Biochemist: The target is a 2Fe-2S ferredoxin-type domain-containing protein from Pseudomonadota: MTRVLFVAPDGSEREAMAEDGHSLMETALRHGIDAISADCGGGCSCATCHVLVDPVWVDRLAPMNETESLMLEFVEDRQDNSRLSCQIELHPLLEGLRVILPSGGG

The starting design is an antibody Fv: VH: EVQLQQSGPELEKPGASVKISCMASGYTFTDYNMNWVKQSNGKSLEWIGNILPYGDYTRYNQKFKDKATLTVDKSSSTAYMQLKSLTSEDSAVYYCARPGDSPEEGGILAYWGQGTSVTVSS VL: DIVMTQSPATLSVTPGDRVSLSCRASQSIYEYLHWYQQKSHESPRLLIKYASESVIPSRFSGSGSGSDFTLSINSVEPEDVGVYYCQNSKTIVLTFGSGTKLEIK

In silico complex, binder last:
């Protein structure tokens, strides 16, 4: 089990416990974090699972592949630390991973 | 005690390749990224990239993507950087460096090797 | 890439002086700014993390946030001779300033 912290736009934090090998999106859904949509089902076909990874954690994640990179071009406020949560696989080195939920689905 | 021991100086001809090693001790090798930094003319510092041994995850500065290849040997706790197609512009001191101990120190270069001088003669 | 601009390039001082070294980022990096000292024939050494967090209690202090940062040396000693670098970690590509060389007159 790996602990993940979801940070809302207002700064509030919500802790979730992830099973290893599960995606960050699956973890969010299991813990009722409504800011993340399951519309893409892990297929990387939408940008609704967009999160901002705390910069100190970015280089512990598997690098994004070309598909994720292309899909992120549809995110209006894409930043260097933008990821699709469906593409982030959780593992023990990510204990305490902190991600910021973007404001509003739009 | 965290220690990073780099291989010795290299003198090479243009067009050759060189492989620099960085042997790590005093910590769990697979848990931390190994970063590589180029220092040109004793002053300019440029980040080349890093590798996380856990999953062999590599990230490269785009400037070095076609020049450097980062690898690890987990059994010997050693990181490697290979530089190919050497030119005089590759003459520099190269450092390996590890982040701080906590995950929140991932972008900080807390521990450094002693440096490896590479000289490319004409 | 985020460009880090350091000034002055060289600073010549007398022991006991209080000095300040400047580092400017081309865009906001919040507090993801770190300072290093490199003495002659040595590897860089981390002094300050996250703009103001000292690694070792010392005469060095850091301040600033966003895009403008300062490293202060309260009372310069001869052993402080070297080059000082700032480094951005807000982005995946880590970038360094060109350095400020500190010399004793």
């Amino acid at each position: 089990m790996t602990r993940v912290l979801f940070v809302a736009p207002d700064g509030s934090e919500r802790e979730a416990m992830a099973e290893d090998g599960h995606s960050l999106m699956e973890t969010a859904l299991r813990h009722g974090i409504d800011a993340i949509s399951a519309d893409c089902g892990g297929g990387c076909s939408c940008a609704t699972c967009h999160v901002l990874v705390d910069p100190v954690w970015v280089d512990r994640l598997a690098p994004m592949n070309e598909t994720e990179s292309l899909m992120l071009e549809f995110v209006e406020d894409r930043q260097d630390n933008s990821r699709l949560s469906c593409q982030i696989e959780l593992h023990p080195l990510l204990e305490g991973l902190r991600v910021i939920l973007p404001s509003g689905g739009g | 005690e965290v220690q990073l021991q780099q291989s010795g100086p290299e003198l090479e001809k243009p067009g050759a390749s060189v492989k620099i090693s960085c042997m790590a001790s005093g910590y769990t090798f697979t848990d931390y990224n190994m970063n590589w930094v180029k220092q040109s003319n004793g002053k300019s510092l440029e980040w080349i990239g890093n590798i996380l041994p856990y999953g062999d995850y590599t990230r490269y500065n785009q400037k070095f993507k076609d020049k450097a290849t980062l690898t690890v040997d987990k059994s010997s706790s050693t990181a490697y950087m290979q530089l190919k197609s050497l030119t005089s512009e590759d003459s520099a001191v190269y450092y390996c460096a590890r982040p701080g101990d906590s995950p929140e120190e991932g972008g900080i270069l807390a521990y450094w090797g002693q440096g490896t001088s590479v000289t490319v003669s004409s | 890439d985020i460009v880090m601009t350091q000034s002055p390039a060289t600073l010549s001082v007398t022991p006991g002086d209080r000095v300040s070294l400047s580092c400017r980022a081309s865009q906001s990096i919040y507090e993801y700014l770190h300072w290093y000292q490199q003495k002659s024939h040595e590897s860089p050494r981390l002094l300050i993390k996250y703009a103001s967090e000292s690694v070792i209690p010392s005469r060095f202090s850091g301040s600033g946030s966003g895009s403008d940062f300062t490293l202060s040396i309260n009372s310069v000693e001869p052993e402080d001779v070297g080059v000082y670098y700032c480094q951005n970690s807000k982005t995946i590509v880590l970038t360094f300033g060109s350095g400020t060389k500190l010399e004793i007159k």

How does it sit?

Structural biologist: Every structure and binding change here is a computational prediction rather than an observation. Numbering runs sequentially along each chain, with HC and LC marking the antibody's heavy and light chains.

CDR-H2 supplies much of the interface. HC Asn50 hydrogen-bonds to target Asp59, while HC Arg59 bonds to the backbone around it. HC Leu52 lies against target Arg60 and Leu93, HC Tyr54 against target His91 and Leu93, and HC Tyr57 along target Leu61 to Pro63. From other loops, HC Pro103 meets target Trp57 and Arg60, and LC Tyr32 meets target Pro55.

Biochemist: What does HC Asn50→Lys do?

Structural biologist: It ranks worse than the starting design, our baseline. The mutant cannot be placed reliably, but lysine may be too long for the space where asparagine bonds to target Asp59, despite its complementary charge.

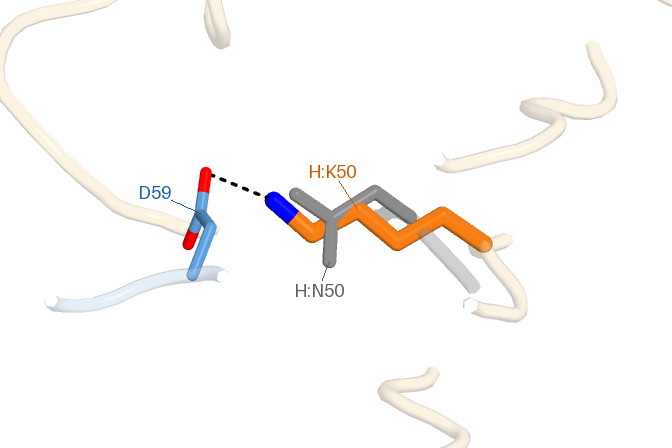
HC Asn50→Lys beside target Asp59, with the old side chain gray, the new one orange and the target blue. In every panel, a dashed line is a polar contact in that particular model; the text goes by what most predictions agree on, which may be fewer bonds.

Biochemist: And LC Lys90→Glu + LC Ile92→Ala?

Structural biologist: The pair scores below the baseline. LC Lys90 only grazes target Pro55, whereas LC Ile92 rests on target Val58 and Asp80. Alanine may give up useful packing, but the mutant's geometry is uncertain and neither substitution is isolated.

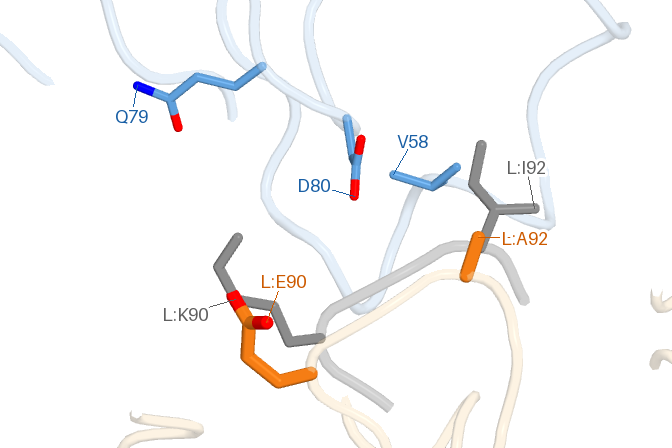
LC Lys90→Glu + LC Ile92→Ala, with target Val58, Gln79 and Asp80.

Biochemist: What about HC Gly55→Lys + LC Ile92→Pro?

Structural biologist: This mutant is predicted to bind far better and becomes the baseline. Where glycine has no stable contact, HC Lys55 forms a salt bridge with target Glu89 and leans on target His91. LC Pro92 keeps isoleucine's partners. Nearby, HC Tyr54 gains target Pro92 and HC Tyr57 gains target Arg60, which HC Pro103 releases. The salt bridge is an appealing explanation, but this pair alone cannot assign credit.

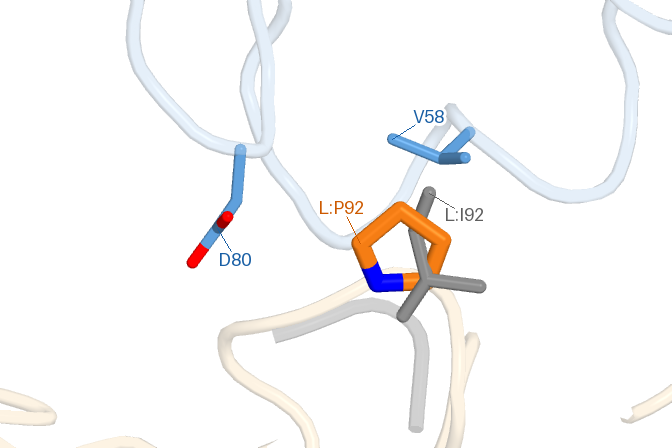
LC Ile92→Pro, with target Val58 and Asp80.

Biochemist: What happens with HC Lys55→Ala?

Structural biologist: It ranks worse. Alanine loses the contacts with target Glu89 and His91, and HC Tyr54 slips off target Pro92. Since LC Pro92 stays, the lysine side chain appears to contribute in its own right.

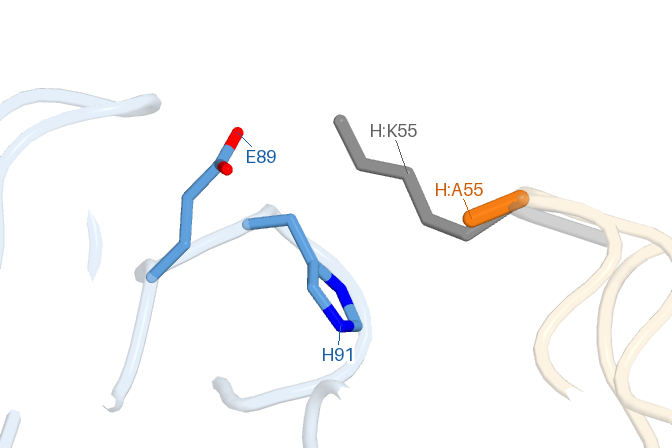
HC Lys55→Ala, with target Glu89 and His91.

Biochemist: How does HC Tyr57→Met fare?

Structural biologist: It scores far below the baseline. Tyrosine spreads its ring across target Arg60 to Pro63. Methionine yields no dependable structure, though a narrow, flexible chain plausibly covers that stretch less well than a flat ring.

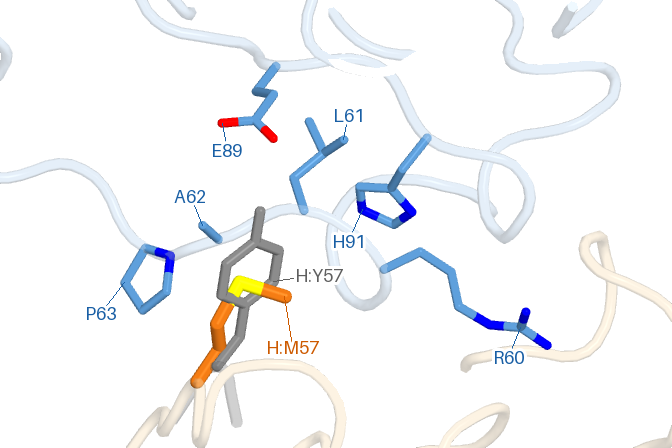
HC Tyr57→Met, with target Arg60 to Pro63, Glu89 and His91.

Biochemist: And HC Tyr54→Phe?

Structural biologist: It ranks about the same, so tyrosine stays. Phenylalanine covers the same target His91, Pro92 and Leu93, and HC Arg59 picks up a bond to the backbone of target Asp59. The hydroxyl seems dispensable here.

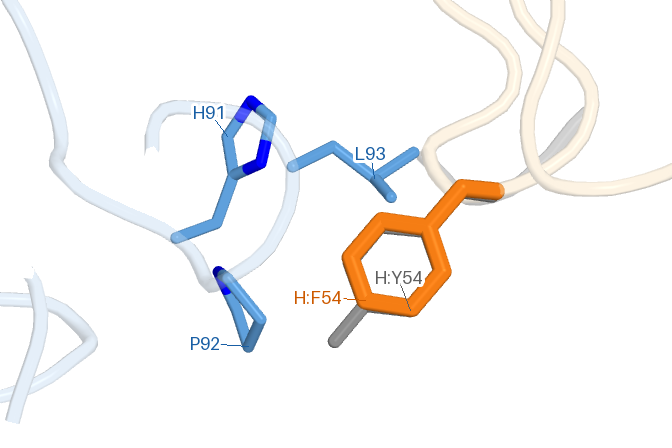
HC Tyr54→Phe, with target His91, Pro92 and Leu93.

Biochemist: What about HC Asp31→Glu?

Structural biologist: Predicted binding is essentially unchanged, and aspartate stays. Either acid touches target Leu93, and the extra methylene finds no new partner.

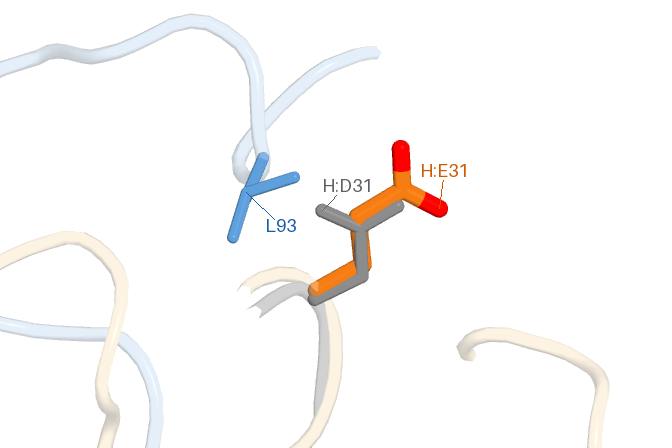
HC Asp31→Glu beside target Leu93.

Biochemist: What comes of HC Asn50→Gly + HC Lys55→Asp?

Structural biologist: Together they are predicted to weaken binding greatly. Glycine removes the amide that bonds to target Asp59, and aspartate puts a negative charge where lysine pairs with target Glu89. Either could hurt, and there is no trustworthy model of the complex to inspect.

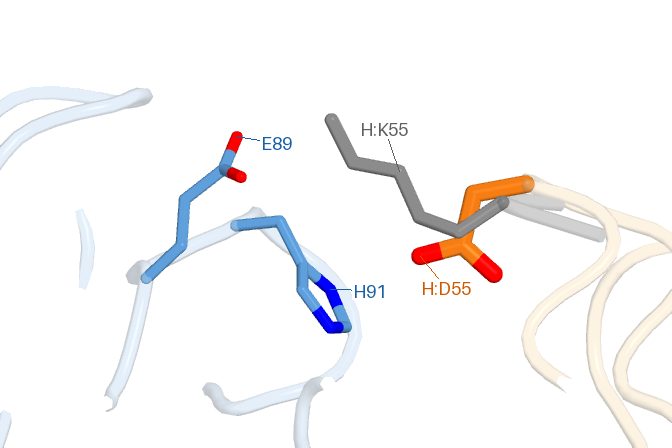
HC Lys55→Asp overlaid on the baseline pose, with target Glu89 and His91.

Biochemist: And HC Lys55→His?

Structural biologist: That ranks far worse. Histidine still touches target His91 but, being shorter and mostly neutral, makes no salt bridge. HC Tyr54 also loses target His91 and Pro92, and HC Tyr57 loses target Arg60. Disturbing those neighbours may be why it costs more than alanine.

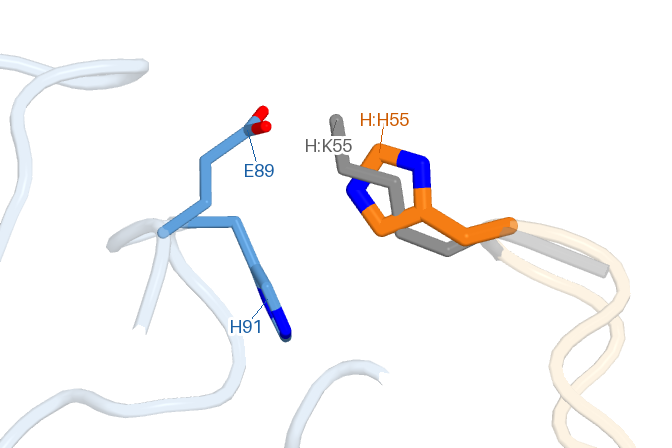
HC Lys55→His, with target Glu89 and His91.

Biochemist: What does HC Leu52→Ser do?

Structural biologist: The mutant is predicted to bind far worse. Leucine nestles against target Arg60 and Leu93. Small, polar serine probably leaves that space poorly filled, although its placement is unresolved.

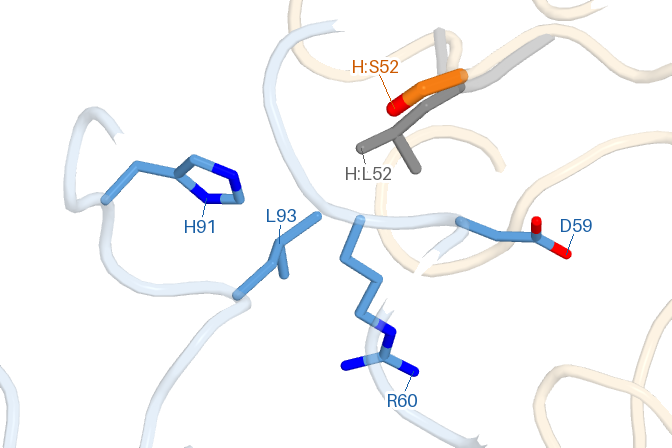
HC Leu52→Ser overlaid on the baseline pose, with target Asp59, Arg60, His91 and Leu93.

Biochemist: How about HC Arg59→Glu + LC Tyr32→Leu?

Structural biologist: It scores far below the baseline. The arginine lies against target Asp59 and the tyrosine against target Pro55. Where their replacements sit is unclear, and this mutant cannot separate charge reversal from ring loss.

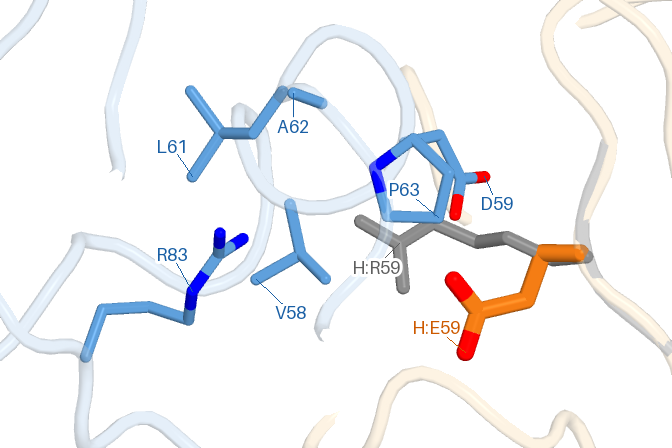
HC Arg59→Glu from the double mutant, overlaid on the baseline pose near target Val58, Asp59 and Arg83.

Biochemist: And HC Arg59→Glu alone?

Structural biologist: It also ranks far worse, so this substitution suffices for a large loss. Again no reliable arrangement emerges, but replacing a positive charge with a negative one beside target Asp59 probably brings repulsion.

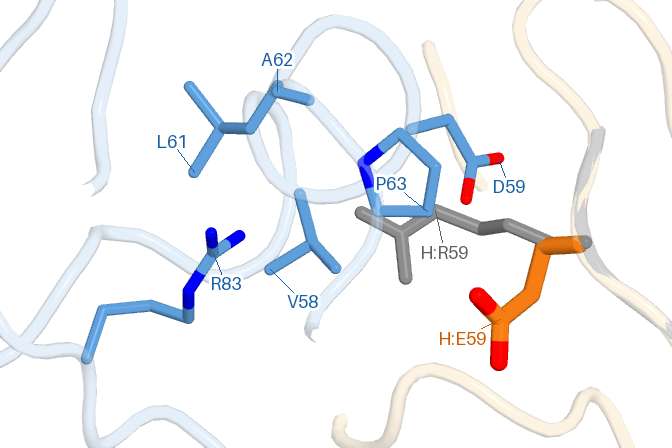
HC Arg59→Glu overlaid on the baseline pose, with target Val58, Asp59, Leu61 and Arg83.

Biochemist: What happens with HC Gly107→Asn?

Structural biologist: It is predicted to weaken binding. Glycine has no lasting contact, and asparagine adds a hydrogen bond to the backbone of target Pro55. However, HC Asn33 loses its packing against target Asp59, and LC Pro92 loses target Val58. The new bond may come at the expense of the surrounding fit.

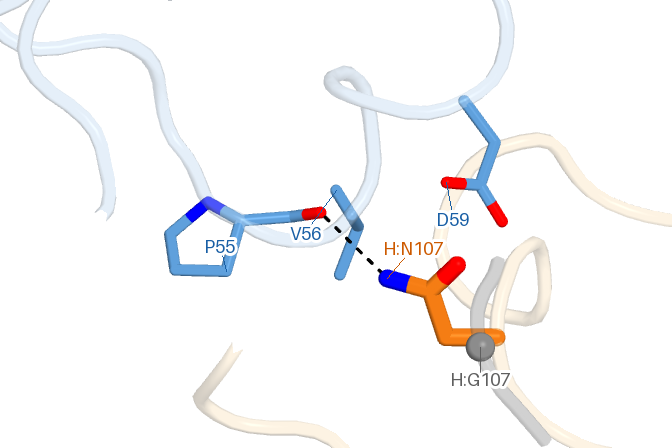
HC Gly107→Asn, with target Pro55, Val56 and Asp59.

Biochemist: And LC Tyr32→Phe?

Structural biologist: This ranks far worse. The ring keeps target Pro55 and adds target Val56. At target Asp59, HC Asn33 loses packing while HC Arg59 gains a backbone bond. The hydroxyl appears to matter, but these shifts do not explain so large a drop.

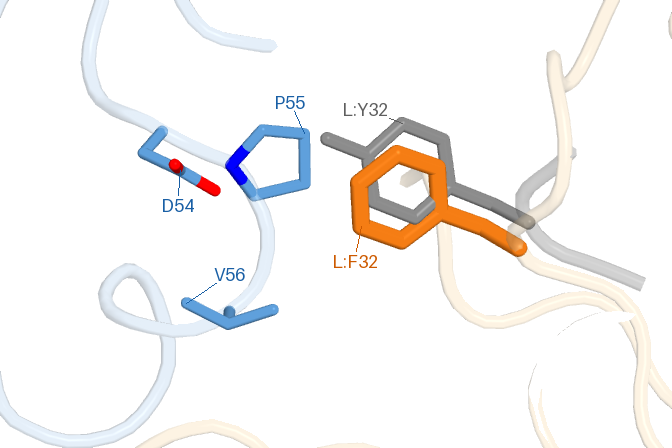
LC Tyr32→Phe, with target Asp54, Pro55 and Val56.

Biochemist: What about HC Tyr57→Trp?

Structural biologist: It scores above the baseline and is carried forward. Tryptophan still covers target Arg60 to Pro63 and also reaches target Glu89 and His91. Spanning both loops with a broader ring seems to outweigh HC Leu52 losing target Arg60 and Leu93.

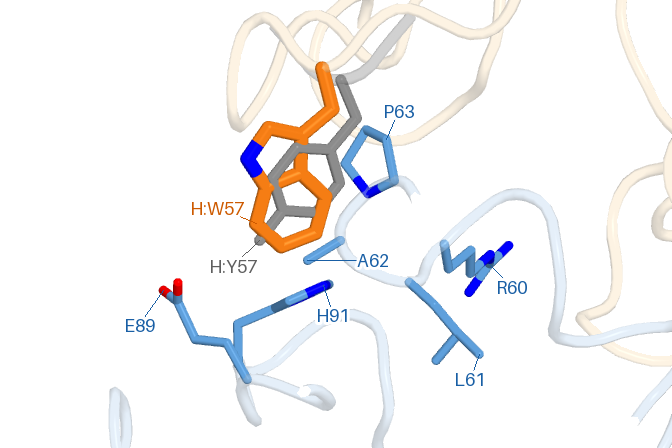
HC Tyr57→Trp, with target Arg60 to Pro63, Glu89 and His91.

Biochemist: How does HC Tyr54→Asp fare?

Structural biologist: It is predicted to bind far worse. The ring covering target His91, Pro92 and Leu93 is gone, and the new contacts are uncertain. Since phenylalanine is tolerated, this patch probably prefers an aromatic face to a small, charged group.

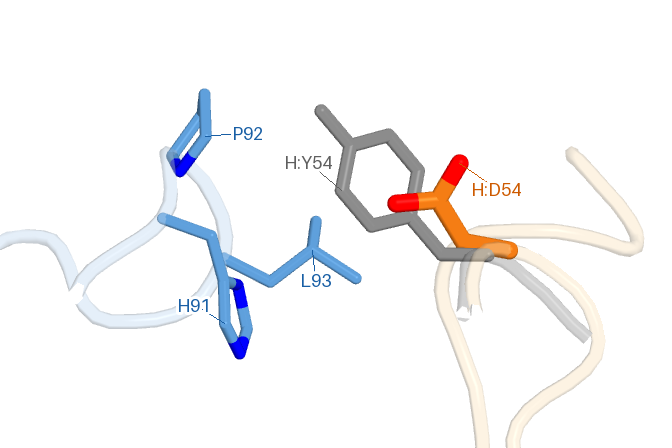
HC Tyr54→Asp overlaid on the baseline pose, with target His91, Pro92 and Leu93.

Biochemist: And HC Asn33→Pro?

Structural biologist: It ranks better and becomes the baseline. Proline gives up asparagine's hydrogen bond to the backbone of target Asp59 but stays against that residue. HC Arg59 loses its bond to the backbone of target Val58 and forms a salt bridge with target Asp59, while HC Leu52 regains target Arg60. Proline's rigidity may help its neighbours settle.

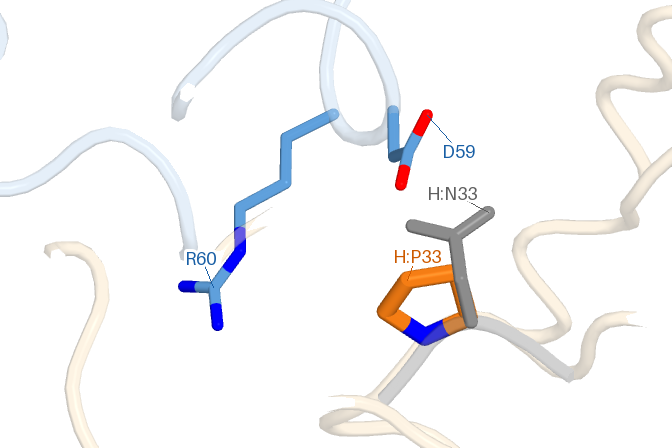
HC Asn33→Pro, with target Asp59 and Arg60.

Biochemist: What does HC Asn50→His + HC Pro103→Val do?

Structural biologist: It scores about level with the baseline and is not kept. Histidine touches target Asp59 without asparagine's hydrogen bond, valine preserves proline's contact with target Trp57, and the HC Arg59 salt bridge disappears. The contacts do not reveal what offsets those losses.

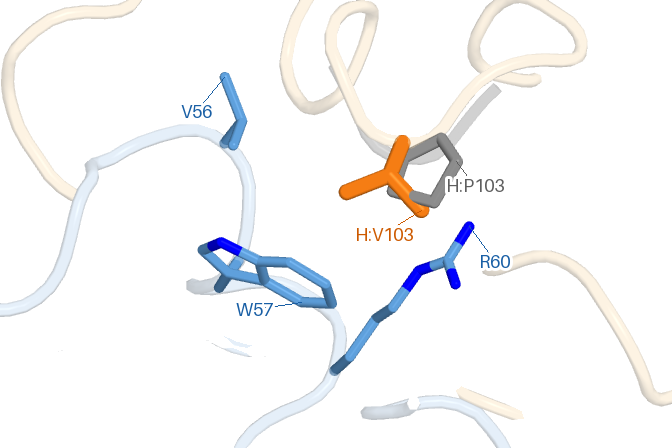
HC Pro103→Val, with target Val56, Trp57 and Arg60.

Biochemist: Which design is best overall?

Structural biologist: The one carrying HC Asn33→Pro + HC Gly55→Lys + HC Tyr57→Trp + LC Ile92→Pro. It ranks far better than the start, with a confidently modelled interface: VH: EVQLQQSGPELEKPGASVKISCMASGYTFTDYPMNWVKQSNGKSLEWIGNILPYKDWTRYNQKFKDKATLTVDKSSSTAYMQLKSLTSEDSAVYYCARPGDSPEEGGILAYWGQGTSVTVSS VL: DIVMTQSPATLSVTPGDRVSLSCRASQSIYEYLHWYQQKSHESPRLLIKYASESVIPSRFSGSGSGSDFTLSINSVEPEDVGVYYCQNSKTPVLTFGSGTKLEIK

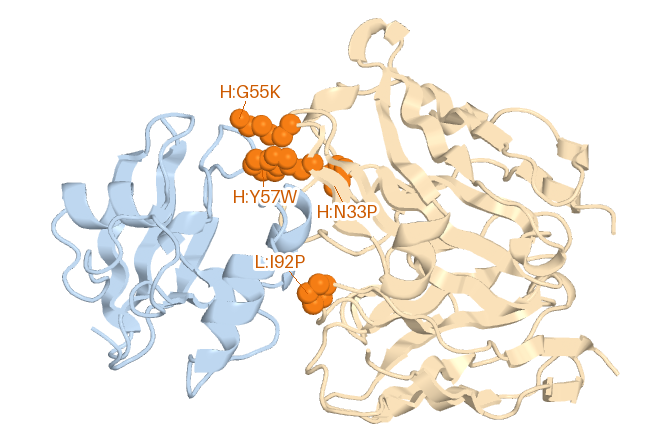
The whole final complex, with the target pale blue, the binder pale orange and the substituted side chains as orange spheres.

Biochemist: So what does this target want from a binder?

Structural biologist: The predictions favor a CDR-H2 that combines positive charges with broad rings. HC Lys55 pairs with target Glu89, and HC Arg59 with target Asp59. HC Trp57 spans two target loops, tyrosine or phenylalanine at HC 54 covers target His91 to Leu93, and nonpolar HC Leu52 meets target Arg60.

Around target Asp59, they favor proline at HC 33 and asparagine over lysine at HC 50. LC 32 prefers tyrosine, whose hydrogen bond to target Asp54 in the final model may explain why phenylalanine falls short. LC Pro92 fits, though its own contribution is untested.

They disfavor acids in place of those positive charges, alanine or histidine at HC 55, serine at HC 52, losing the rings at HC 54 or HC 57, and enlarging HC Gly107 to asparagine, even for an extra hydrogen bond.